# Reading a minibinder's interface with a CsbD-like protein

The starting design is a 94-residue helical minibinder set against a CsbD-like domain-containing protein from Nitrosomonadales. All structures and binding effects here come from computation, with no laboratory measurement behind them.

Target: MNWDHIENNWDDFKGKIKQNWTEISDQQLEMVAGKRDRFARVIQRTYHIGPSEAELQLSDWQNSQINIDGHFYARSPLLHKHF

Starting binder: SPKISKEALEKRLKEFAEILRSYGYPEEEIERAKKALITIYEEAGKGLRLLEPPMTKEEAEKAIKEAIEEGKKRGRMPTVSQLARIYSRLLEPQ

Predicted starting complex, target first:
Amino acid sequence: MNWDHIENNWDDFKGKIKQNWTEISDQQLEMVAGKRDRFARVIQRTYHIGPSEAELQLSDWQNSQINIDGHFYARSPLLHKHF
Amino acid sequence: SPKISKEALEKRLKEFAEILRSYGYPEEEIERAKKALITIYEEAGKGLRLLEPPMTKEEAEKAIKEAIEEGKKRGRMPTVSQLARIYSRLLEPQ
């Protein structure tokens, strides 16, 4: 999913983000305001990790998001095994 | 920060890949997992991340199993980056 869709629907993604990164607060997500570079910095600071590691986490999460009938879902990696 | 030999890294990458394969992760995701583990070691060597307490092999494998089982319960599987972070805590080979 491209980031413009995530930014434009930021309120819809906040809950999913907190499920994936449980240490990120609602206040931090408000300050991110859907900006990818700000979100990557919040991940780095909150989890005490470097920029490349944070980018890999973020890209994995972003690529796991799919849109079906106006709803956003996480792609299951186990579904790929059945190909 | 501790450095890992090329041989020890290759062994860890192979073992990590076999664990993920046993849980049904596709090869594309296993390759991303290996890249994540390499990245974690590289940035640890540069001082760009907090070093986490080490784990035994048994502890690391149990933590991966528990993360996957929790993800199945919630309908949201852990990303391979999350699993790589767990496996990165493995003690040096003895």

The binder's helix 2 lies along the target helix carrying S52, E53, L56 and D60, while the start of helix 4 reaches target N20, Q57 and D60. One binder loop runs beside target H48 to G50, and others meet the target loop around P77.

Each variant is compared with the parent, the best design so far. Target residues are marked as such; all others belong to the binder.

## 1. L48E and R49T

What happens when the loop after helix 2 takes L48E and R49T?

Result: The variant ranks worse than the parent. E48 keeps the backbone hydrogen bond to target G50. T49 still rests on target I49, but offers target E53 a hydrogen bond in place of a salt bridge, which R85 now supplies. Extra negative charge near E53 may be unhelpful, though neither mutation is isolated.

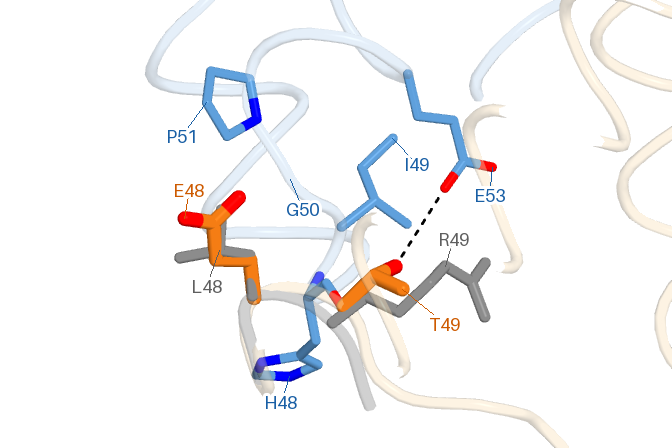
L48E and R49T beside target H48 to P51 and E53, with old side chains in gray, new ones in orange and target residues in blue. Each close-up shows one of several predicted models, with close polar atoms joined by dashes; the discussion ignores those that don't recur across predictions.

## 2. R49T, R74Q and M77F

How does R49T fare with R74Q in helix 3 and M77F in the following loop?

Result: The trio is predicted to be advantageous and becomes the parent. F77 keeps methionine's contacts with target P77 and L78 and adds target S76, plausibly because a ring offers a broader surface. T49 gives up the salt bridge, and Q74 loses a faint contact with target Q19. The credit cannot be divided.

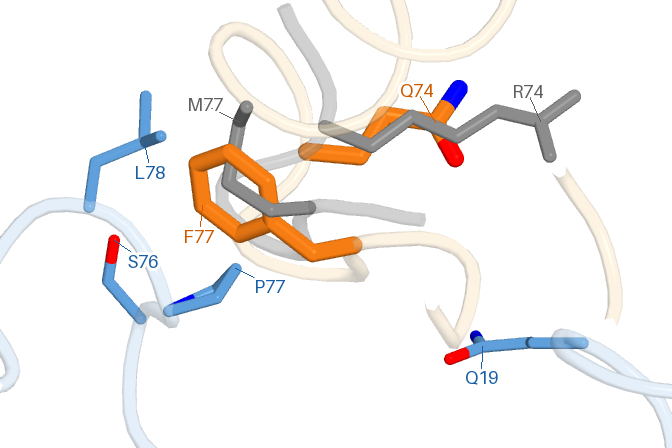
M77F and R74Q with target Q19, S76, P77 and L78.

## 3. G24N, E29F and R76N

What comes of the loop mutations G24N and R76N, together with E29F in helix 2?

Result: This combination ranks worse. N24 gains a backbone hydrogen bond with target L79, and F29 sits on target P77 as glutamate did. The shorter N76, however, loses arginine's hydrogen bond to the backbone of target Q19, which may contribute to the decline.

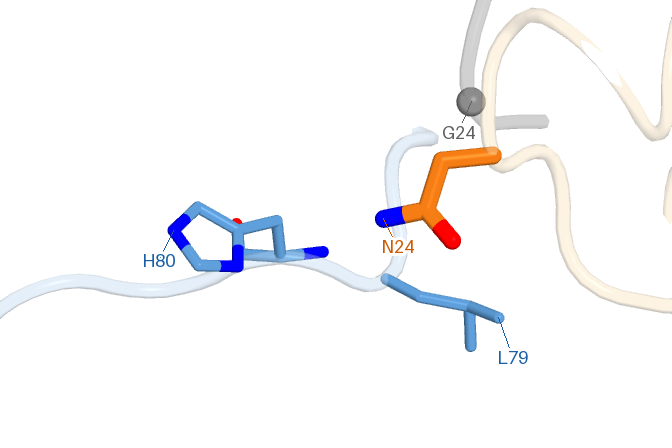
G24N with target L79 and H80.

## 4. Y25M

Can methionine stand in for tyrosine in the loop before helix 2, as Y25M?

Result: The mutation is predicted to be damaging. Y25 lies against target P77 and L78, whereas M25 finds no lasting contact and the binder shifts. Aromatic rings stack well on proline, and a flexible chain seems a poor substitute here.

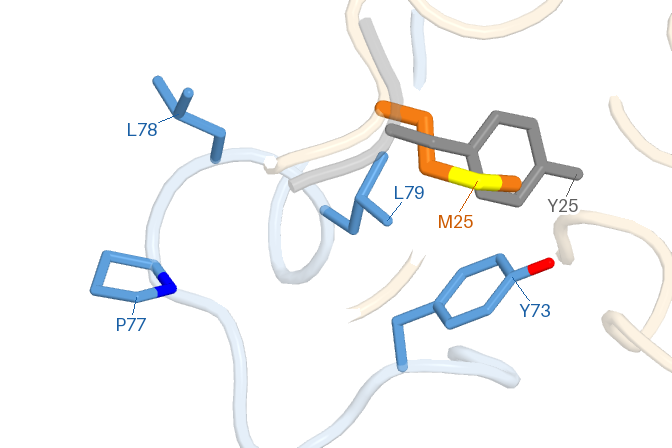
Y25M with target Y73, P77, L78 and L79.

## 5. R76E

What does reversing a loop charge with R76E do?

Result: The variant ranks worse. E76 touches target A74, but arginine's packing on target Q19 and hydrogen bond to its backbone are gone. Arginine can donate to a backbone carbonyl and glutamate cannot, a likely reason for the drop.

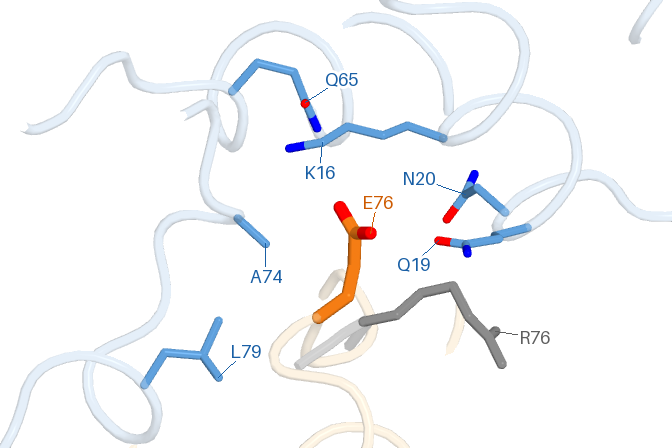
R76E with target K16, Q19, N20, Q65, A74 and L79.

## 6. G24D, L50Y and F77G

How do the loop mutations G24D, L50Y and F77G work together?

Result: The set is predicted to be damaging. D24 stays peripheral, and Y50 preserves leucine's packing and backbone hydrogen bond with target H48. The clearest loss is at G77, which has no side chain to cover target S76, P77 and L78, though the other mutations may share the cost.

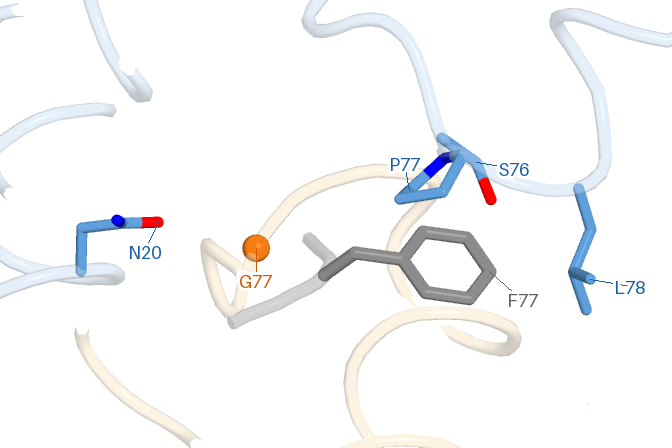
F77G with target N20, S76, P77 and L78.

## 7. E29D and L50N

What follows from E29D in helix 2 and L50N in the next loop?

Result: The pair ranks better and is carried forward. D29 still touches target P77, while N50 lets go of target H48. Elsewhere, P26 settles on target P77, T49 on target I49, and F77 trades target P77 for target L79. These mixed changes do not clearly explain the gain.

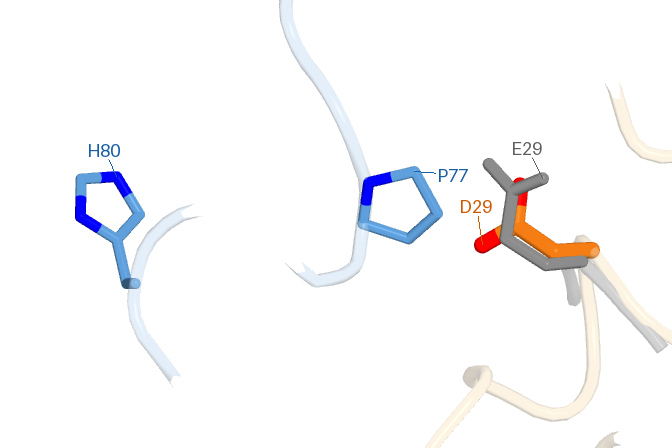
E29D with target P77 and H80.

## 8. F77S

What if the loop's aromatic ring gives way to a small hydroxyl, in F77S?

Result: The mutation is predicted to be tolerated, ranking about level, and the parent keeps F77. Serine loses the contact with target L79 but still touches target L78 and hydrogen-bonds to target S76. Polar contacts may compensate for the lost packing.

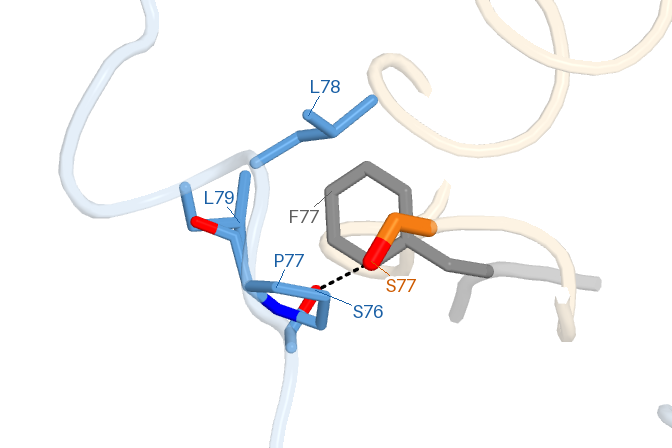
F77S with target S76, P77, L78 and L79.

## 9. T49V and R76L

How does the binder respond to the nonpolar loop mutations T49V and R76L?

Result: It ranks far worse, with no reliable binding arrangement predicted. In the parent, T49 hydrogen-bonds to the backbone of target H48 and R76 lies against target Q19. Neither new side chain can form hydrogen bonds, but which matters more is unresolved.

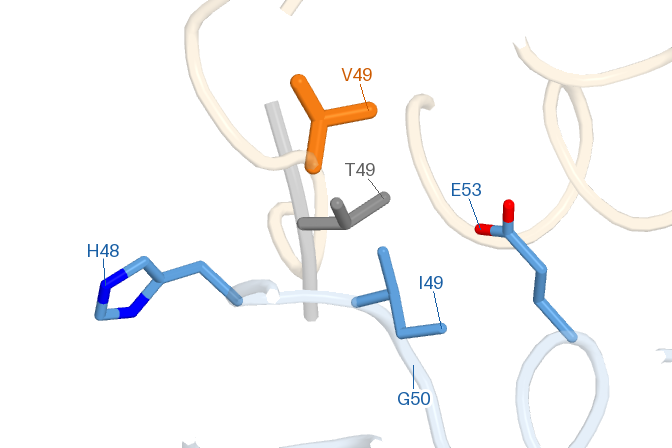
T49V with target H48, I49, G50 and E53.

## 10. Y25L, V80K and Q82D

What happens when Y25L accompanies V80K and Q82D in helix 4?

Result: The combination is predicted to be severely damaging, and the binder shifts. L25 no longer holds target P77 and L78. D82 loses glutamine's hydrogen bonds to target N20 and its contact with target Q57. K80, like valine, only grazes target D60. Weakening separate patches at once probably explains the size of the fall.

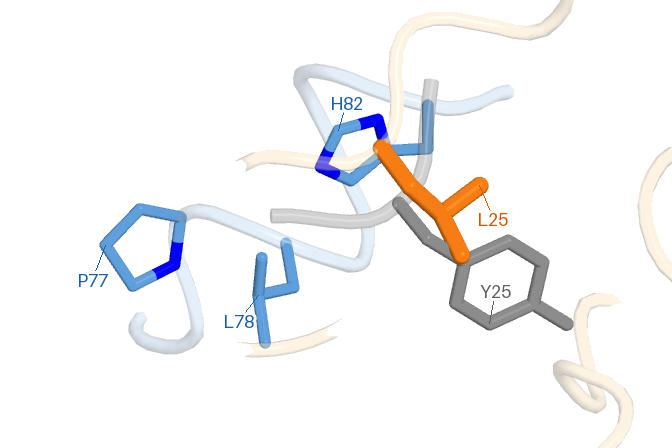
Y25L with target P77, L78 and H82.

## 11. L48V

Does shortening a loop side chain with L48V matter?

Result: The variant ranks about the same and is not kept. L48 only skims target H48 to P51, and V48 similarly brushes target I49 and G50, so there seems little to lose.

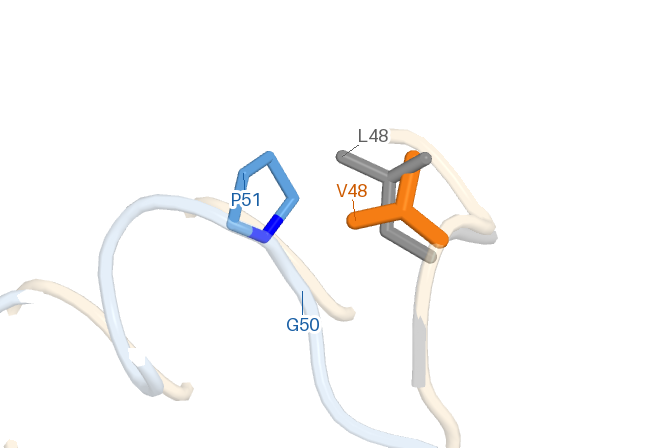
L48V with target G50 and P51.

## 12. K72E

What does the charge reversal K72E do in helix 3?

Result: It is predicted to be tolerated, and the parent stands. E72 sits against target L78, which lysine scarcely reached, but P26 and D29 leave target P77. Gains and losses may cancel.

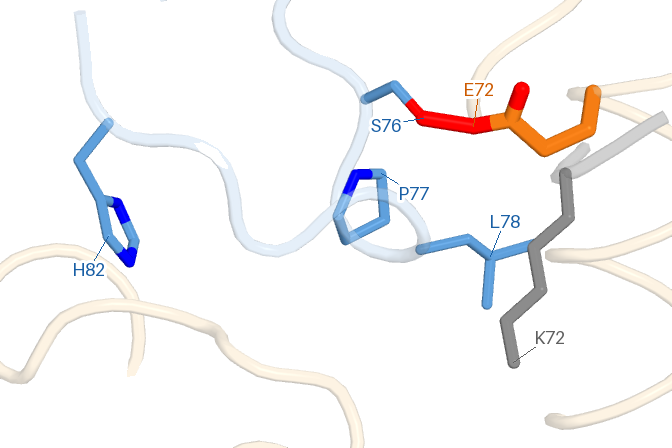
K72E with target S76, P77, L78 and H82.

## 13. Y25I, P26Y and T49K

How do Y25I, P26Y and T49K fare across their loops?

Result: The variant ranks far worse and has no dependable modelled fit. It replaces Y25 and P26, which cover target P77, and T49, which bonds to the backbone of target H48. A tyrosine next door does not rescue this combination, though no single mutation can be blamed.

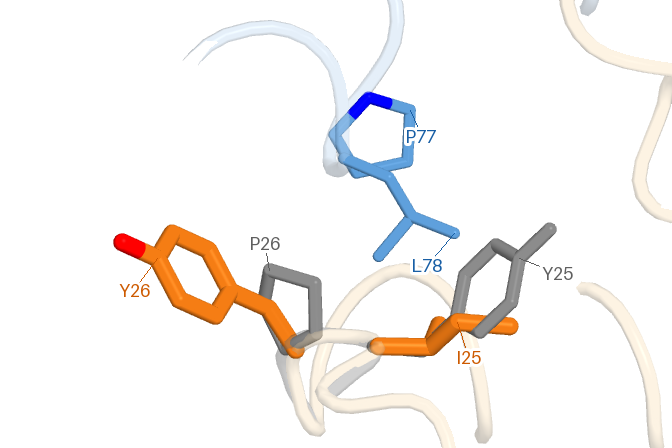
Y25I and P26Y with target P77 and L78, the variant overlaid on the parent's pose.

## 14. L48F and T49S

What about a larger residue beside a smaller one, with the loop mutations L48F and T49S?

Result: The pair is predicted to be damaging. F48 gains packing on target G50 and P51, but S49 loses threonine's hold on target H48 and I49. Serine retains a hydroxyl, so threonine's methyl may help position it, unless the bulky F48 is what disturbs the loop.

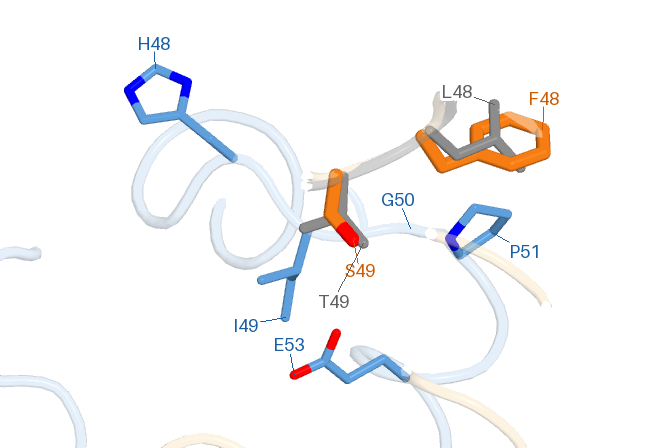
L48F and T49S with target H48 to P51 and E53.

## 15. Y23M

What is the effect of Y23M in helix 1?

Result: The ranking is essentially unchanged, and Y23 stays. Both side chains make only glancing contact with target L78, suggesting that this ring contributes little to the interface.

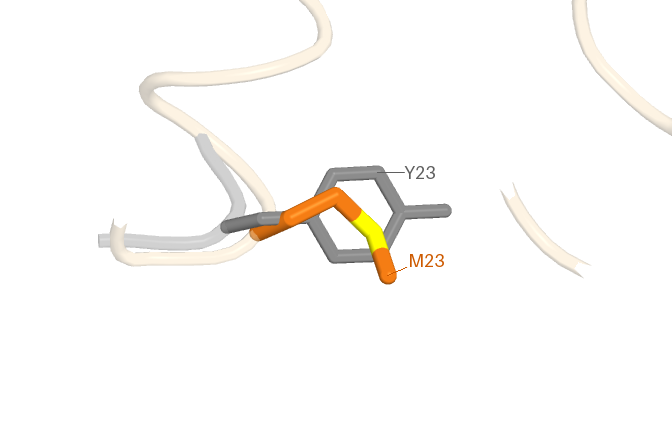
Y23M, with no target residue near enough to be drawn.

## 16. Y25P, K35R and K72F

How does Y25P combine with K35R in helix 2 and K72F in helix 3?

Result: The variant ranks far worse, and the binder moves. P25 loses target P77 and L78, and R35 loses lysine's contact with target L56. F72 finds target L79 and F83, but this new hydrophobic contact apparently cannot offset the losses.

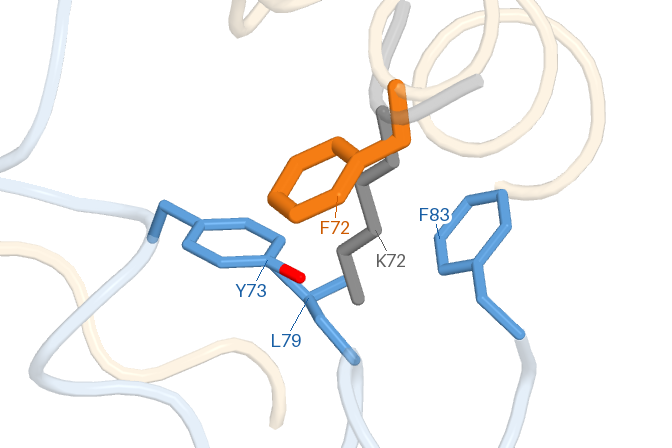
K72F with target Y73, L79 and F83, the parent overlaid on the new pose.

## 17. T79L

What does T79L do in the loop leading into helix 4?

Result: The mutation is predicted to be advantageous and is kept. Threonine touches target D60 and W61; leucine also reaches target W21 and Q57. A larger nonpolar side chain probably fills this tryptophan-lined site better. D29 also exchanges its contact with target P77 for a salt bridge to target R75.

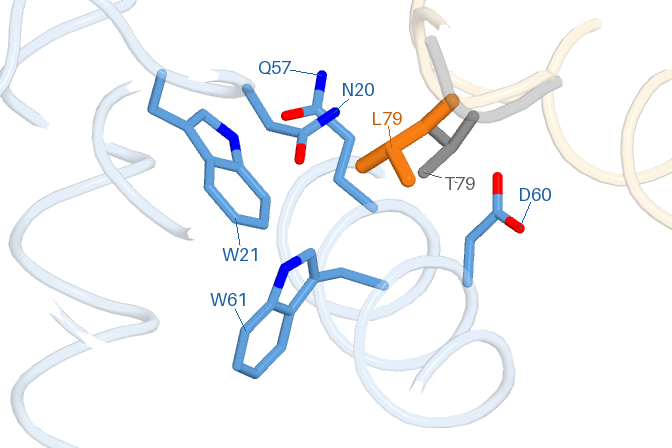
T79L with target N20, W21, Q57, D60 and W61.

## 18. I40L and S81Y

What results from I40L in helix 2 and S81Y in helix 4?

Result: The pair is predicted to be severely damaging, leaving no credible docked structure. In the parent, I40 rests on target E53, while S81 touches target Q57 and hydrogen-bonds to target D60 through both side chain and backbone. Tyrosine may be too large there, although I40L could contribute.

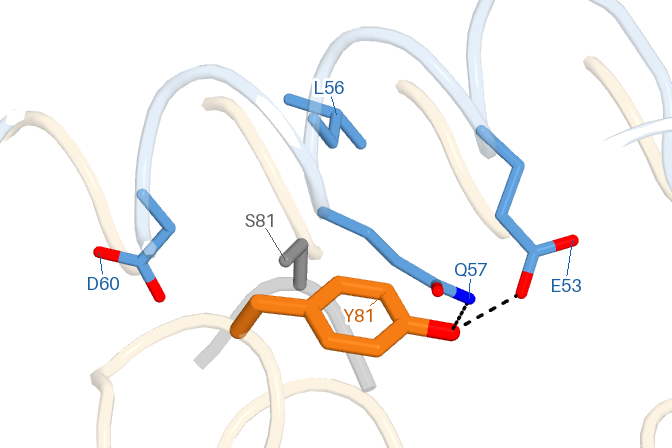
S81Y with target E53, L56, Q57 and D60.

## What this target wants

The best design is variant 17, carrying E29D, R49T, L50N, R74Q, M77F and T79L. It ranks far better than the start, with a confidently predicted interface.

Final binder: SPKISKEALEKRLKEFAEILRSYGYPEEDIERAKKALITIYEEAGKGLTNLEPPMTKEEAEKAIKEAIEEGKKQGRFPLVSQLARIYSRLLEPQ

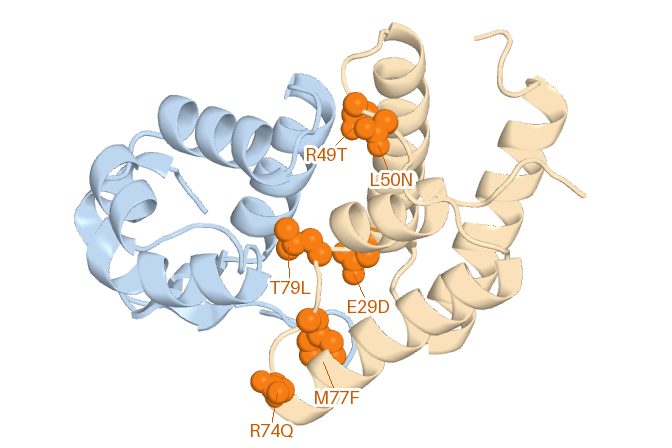
The final complex, with the target in pale blue, the binder in pale orange and side chains that differ from the start as orange spheres.

The predictions favor tyrosine at binder position 25 against target P77 and L78, leucine at 79 against target W21 and W61, and arginine at 76 beside target Q19. Single mutations support each choice. Combined mutations more tentatively favor threonine at 49 and the polar S81 and Q82 facing target D60 and N20. Position 77 accepts phenylalanine or serine, and Y23M, L48V and K72E make little difference.

Helix 2 also carries the modelled interface: K35, T39 and I40 pack along the target helix, and E43 hydrogen-bonds to target S52 and E53. D29, R32 and R85 form salt bridges with target R75, D60 and E53, respectively. None of these is tested alone.

The predictions argue against removing the ring at 25 or putting an acid at 76 and, less certainly, against stripping the hydroxyl from 49 or crowding 81.